Our starting design is a helical minibinder of 68 residues: SKFREAALKFAEKTAKSIKDEYPGGVESLFLNILDAFKTGHPKTAKAFIRTEEEKRLYEALLEAWKNQ

Its target is the molybdopterin synthase sulfur carrier subunit from Bacillales: MISILFFAQLQESMGQAQMEVPLAGKTVAEVKAWLEKEYPLLSLGQVMTAVNEEFARDQTIVNEGDQVAFIPPISGG

Here is the predicted structure of the unmutated complex.
Amino acid sequence: MISILFFAQLQESMGQAQMEVPLAGKTVAEVKAWLEKEYPLLSLGQVMTAVNEEFARDQTIVNEGDQVAFIPPISGG
Amino acid sequence: SKFREAALKFAEKTAKSIKDEYPGGVESLFLNILDAFKTGHPKTAKAFIRTEEEKRLYEALLEAWKNQ
Repeated sequence: MISILFFAQLQESMGQAQMEVPLAGKTVAEVKAWLEKEYPLLSLGQVMTAVNEEFARDQTIVNEGDQVAFIPPISGG
Repeated sequence: SKFREAALKFAEKTAKSIKDEYPGGVESLFLNILDAFKTGHPKTAKAFIRTEEEKRLYEALLEAWKNQ
């Protein structure tokens, strides 16, 4: 199990700020793809990703118990 | 507030360093930093740090949060 944190408008799209998913051992790219398949209105193409409070690239492998934050750009106006 | 000022200063500095990895601007980053602290995830903002100066700014931000 890994924990996913959704920031800004992603929280609104998901209706929750956090969820647990059985994706330990996957890459960040695979986690994003899984989420977009399960939640087609979610868009993760422009997010910055943090794994355990450190910047992570799409090829980073997430492990059991990891916290994965998706931090989208927010339009200021 | 001293927290809000520290968050803006941190956002201004880190936005320049991470522009290739984060398509939002300073305002977007500032709002995400505020959200991280207010939702109980202040350490998530450490992902924006790229330099020692930015690390010092984060530490000042964290201290300002604790003192309000």

Every structure and binding effect here is a prediction, and nothing has been measured.

The binder rests its second and third helices on a largely hydrophobic patch formed by the target's Phe7, Met48, Ile71 and Ile74. Binder Ser28 and Asn32 hydrogen-bond to the backbone of the target's tail, at Ile74 and Pro72. Alongside, a binder loop carrying Glu21, Tyr22 and Pro23 meets target Phe55, Met48, Gln46 and Pro73. We compare each mutant with the reference, the best design so far, beginning with this one.

Does L31G make this a better binder? No, it is predicted to be a worse one. Leu31, in the second helix, lies against target Ile74, and the mutant cannot be placed reliably. Glycine probably costs both that contact and some helix stability.

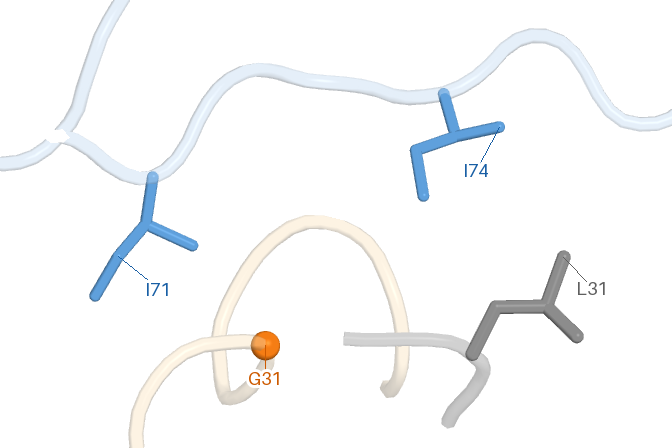
L31G overlaid on the reference pose near target Ile71 and Ile74, with the old side chain gray, the new residue orange and the target blue. Dashes in these pictures mark polar contacts in a single prediction; only those that persist from model to model count as bonds in the text.

What happens to binding with F48L? It likely goes down. Phe48, in the binder's third helix, covers target Met48 and Ile71. With leucine no dependable pose emerges, suggesting that a smaller hydrophobic group cannot replace the ring.

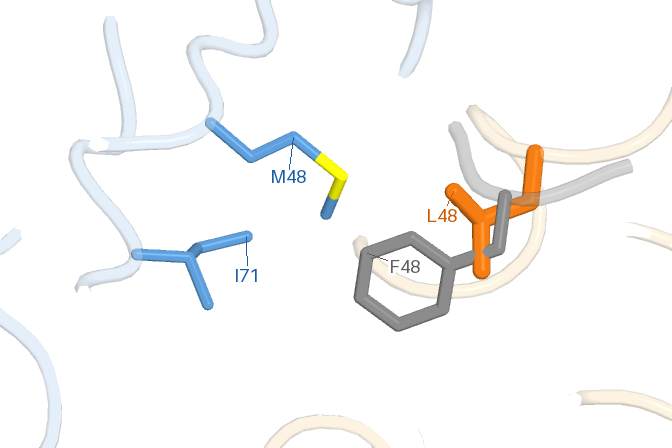
F48L beside target Met48 and Ile71.

A mutant with A36I and A60E binds about as well as the reference: true or false? False; it is predicted to bind far better. In the second helix, Ala36 touches only target Phe7, whereas isoleucine also reaches Ile71, plausibly filling a hydrophobic gap. Position 60, in the fourth helix, makes no lasting contact either way. Both changes enter the reference.

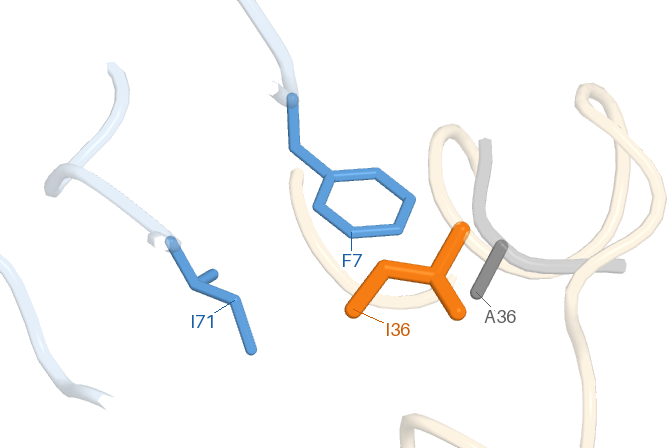
A36I with target Phe7 and Ile71.

Does T39S improve the binder? Yes, by prediction it does, and we keep it. Threonine in the second helix only grazes target Phe7, while serine settles against it. Losing a methyl group may allow a closer fit.

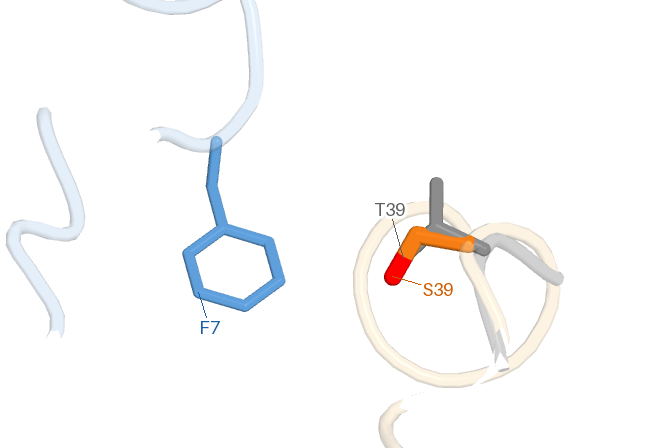
T39S next to target Phe7.

Where does binding go with H41S and F48Q? It likely falls a long way, and no reliable pose remains. The binder's loop residue His41 normally covers target Leu5 and Phe7, and its Phe48 covers Met48 and Ile71. Smaller polar groups probably serve these surfaces poorly, though we cannot divide the blame.

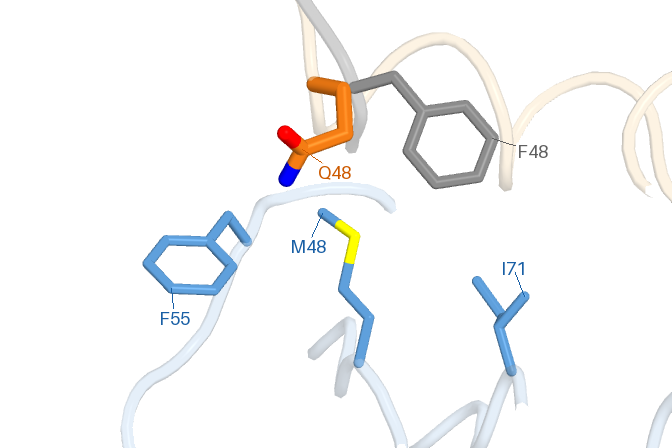
F48Q overlaid on the reference pose, with target Met48, Phe55 and Ile71.

True or false: A47L leaves binding about the same? False; predicted binding is far worse. Ala47, in the third helix, makes a backbone hydrogen bond with target Glu53 and touches the target's Glu54. The mutant finds no convincing placement, perhaps because so close an approach leaves no room for leucine.

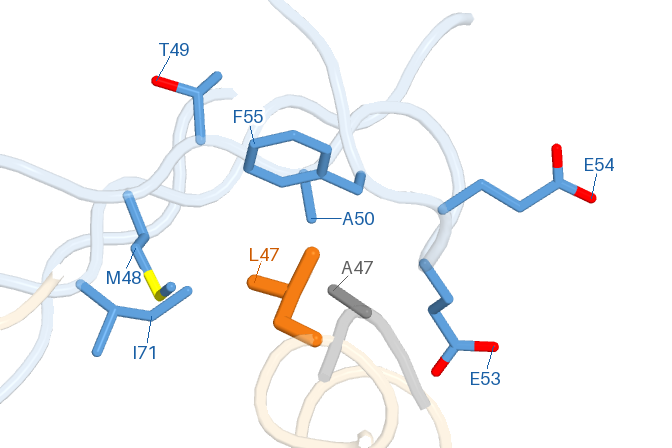
A47L among target Met48, Ala50, Glu53, Glu54 and Phe55.

Do K46N and E54N make a better binder? Yes, a far better one in the prediction, and both carry forward. Surprisingly, Lys46 in the third helix gives up a salt bridge to target Glu53, which asparagine only brushes. Binder position 54, in the fourth helix, has no steady contact before or after. Elsewhere, binder Ala47 loses its backbone bond, but Ile18 and Tyr22 gain contact with target Met48, and binder Glu21 forms a salt bridge with target Arg57. The binder seems to reseat itself, though neither change can be credited alone.

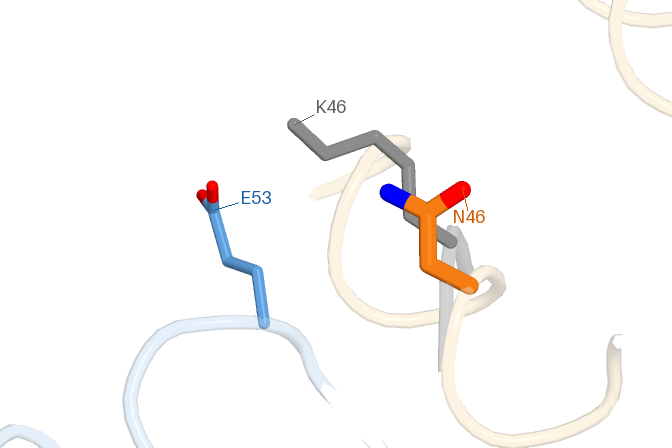
K46N beside target Glu53.

What does Y22W do to binding? It likely stays put, so the reference keeps tyrosine. This loop residue already touches target Met48 and Pro73, and tryptophan adds Ile71 and Pro72. However, binder Ile18 and Glu21 lose hold of target Met48, and Glu21 also leaves Phe55, which may cancel the gain.

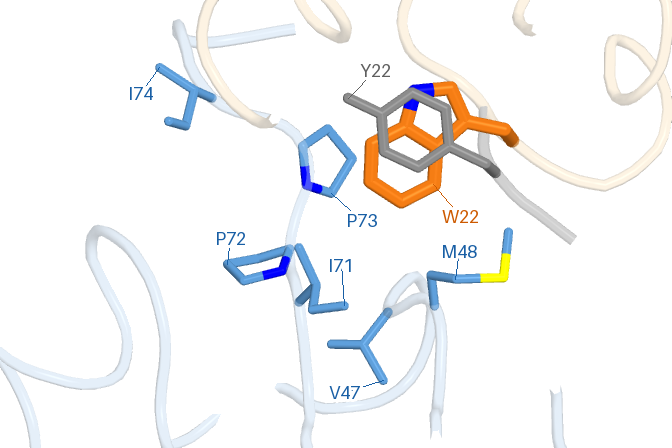
Y22W with target Met48, Ile71, Pro72 and Pro73.

Is it true that a mutant with N32Y and H41N matches the reference? No, it is expected to bind far worse, and its pose is uncertain. Asn32, in the second helix, hydrogen-bonds to the backbone of target Pro72 and Ile74, an arrangement bulky tyrosine probably cannot copy. Replacing binder His41 may also uncover target Leu5 and Phe7.

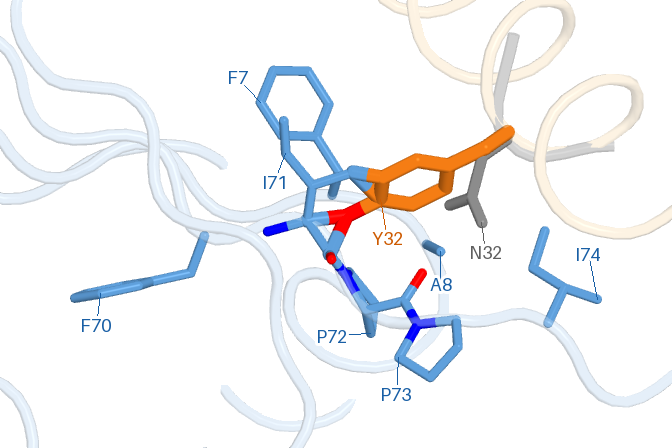
N32Y near target Phe7, Ile71, Pro72 and Ile74.

Does R50K give us a better binder? No, a far worse one is predicted. The binder's loop residue Arg50 lies against target Phe55, while lysine finds no steady partner, and binder Glu21 loses its bridge to target Arg57. Since the charge is unchanged, arginine's shape and reach may be what counts.

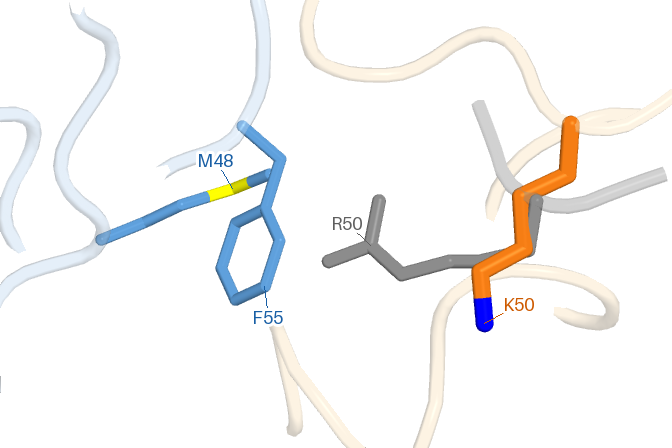
R50K with target Met48 and Phe55.

How does binding respond to T44W with R50T? It likely drops sharply. Thr44, in the third helix, sits on target Phe7 and Ile71. Tryptophan leaves Ile71 and spreads toward target Leu5, Asn52 and Gln67, while binder His41 loses its contacts. Binder Thr50 still touches target Phe55. Crowding by tryptophan is plausible, but losing arginine may matter too.

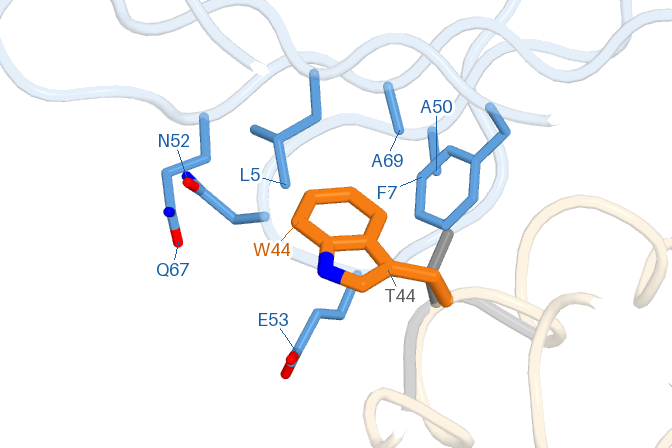
T44W among target Leu5, Phe7, Asn52 and Gln67.

With D35K and T44Y, binding roughly equals the reference's: true or false? False; it is computed to be far weaker. Asp35, in the second helix, hydrogen-bonds to the backbone of target Ala8 and touches Ile74; lysine does neither. Binder Tyr44 gains a hydrogen bond to target Gln67 but, like tryptophan, abandons Ile71. Either loss could contribute.

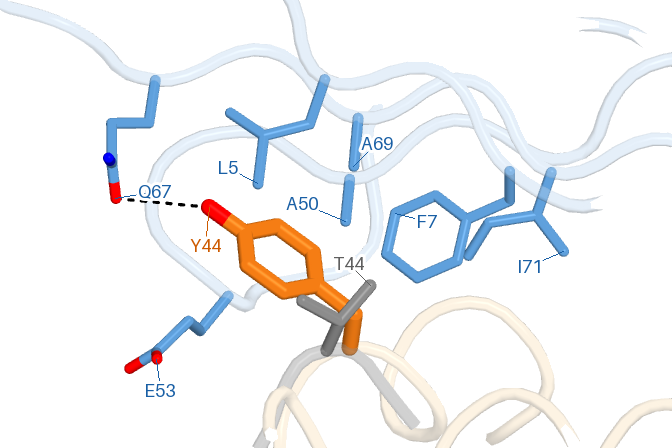
T44Y with target Phe7, Gln67 and Ile71.

Do D35E and R50S improve the binder? No, they make it far worse in the prediction. Binder Glu35 keeps its charge and its contact with target Ile74 but misses the Ala8 backbone, perhaps through being too long. Binder Ser50 loses target Phe55, so again there are two possible causes.

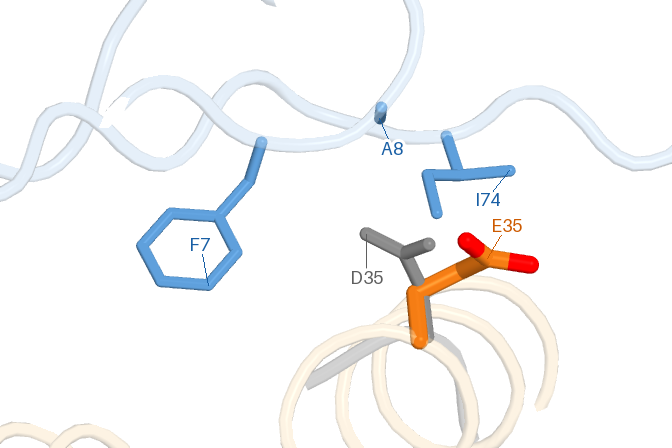
D35E near target Phe7, Ala8 and Ile74.

What becomes of binding with N32Q and A47K? It likely falls steeply, with no trustworthy pose. Glutamine moves the amide of binder position 32 farther out, possibly spoiling its bonds to the target's tail. Binder Ala47 now nestles against target Met48 and Ala50, where a long, charged lysine seems a poor fit.

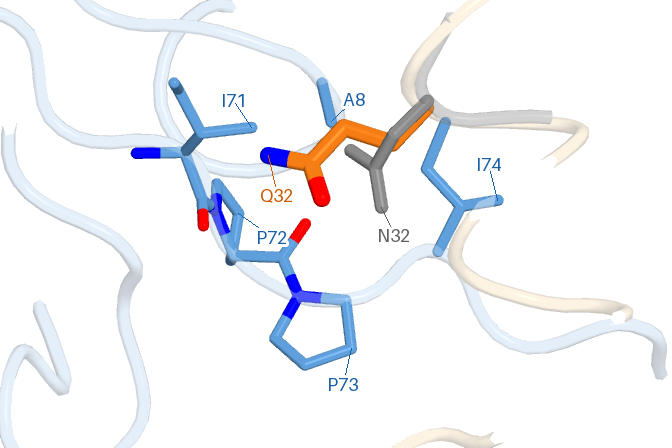
N32Q overlaid on the reference pose, with target Ile71, Pro72 and Ile74.

True or false: P23Y with K43Y binds about as well as the reference? False; it is predicted to bind worse. The binder's loop residue Pro23 touches target Gln46 and Pro73, and tyrosine retains only Gln46. Position 43, in the third helix, meets target Glu53 either way. Proline's fit may be missed, though this pair cannot establish that.

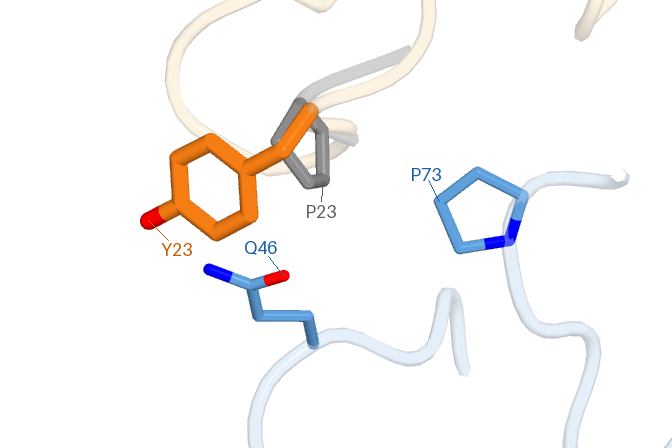
P23Y beside target Gln46 and Pro73.

Does I36A make a better binder? No, the prediction is a far worse one. Restoring alanine removes the bulk spanning target Phe7 and Ile71, and the binder no longer docks convincingly. Because binder Glu60 remains, this mutant isolates Ile36 and supports its role in the earlier gain.

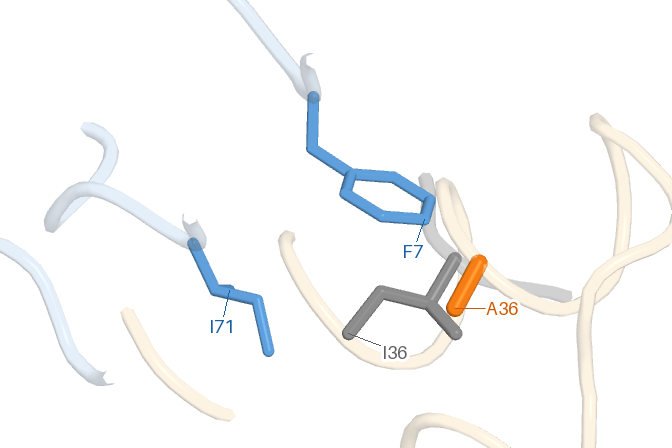
I36A with target Phe7 and Ile71.

What happens to binding with P23K? It likely goes down. Lysine only skims target Gln46 and Pro73, where proline rests, and binder Glu21 loses target Met48 and Arg57. Together with the tyrosine mutant, this suggests that rigid proline helps position the loop.

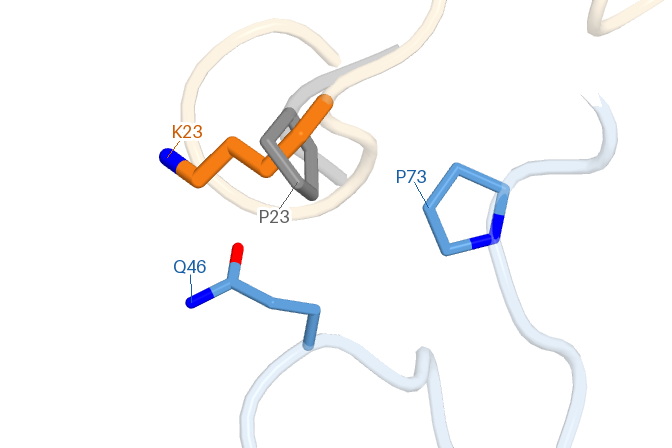
P23K near target Gln46 and Pro73.

The best design overall carries A36I, T39S, K46N, E54N and A60E, and is predicted to bind far better than the start, with a confidently modelled interface: SKFREAALKFAEKTAKSIKDEYPGGVESLFLNILDIFKSGHPKTANAFIRTEENKRLYEELLEAWKNQ

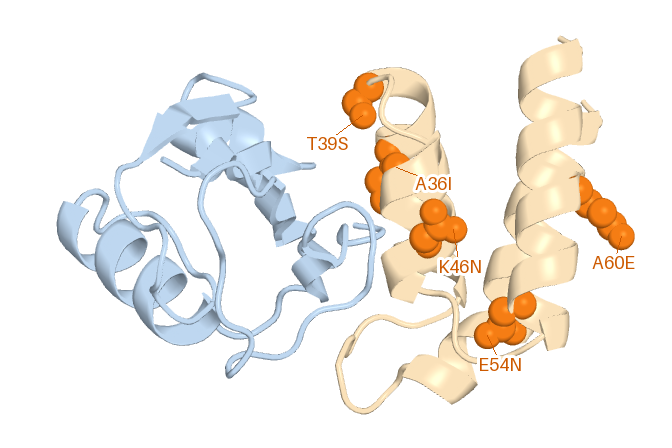
The final complex, with the target pale blue, the binder pale orange and side chains that differ from the start as orange spheres.

So what does this target want? The predictions favor close hydrophobic cover for its Phe7, Met48, Ile71 and Ile74, supplied by the binder's branched Ile36, aromatic Phe48 and aliphatic Leu31. They favor short polar side chains, binder Asn32 and Asp35, for bonding to the target's backbone, and small ones at Ser39, Thr44 and Ala47, although the evidence at 32, 35 and 44 comes only from paired changes.

Around that core, they favor binder Pro23 against the tail, Arg50 on target Phe55, and a seating that lets Glu21 reach target Arg57, as the paired asparagines at binder positions 46 and 54 appear to allow. They argue against trimming the hydrophobic core, adding bulk where the third helix lies close, and assuming that side chains of equal charge are interchangeable.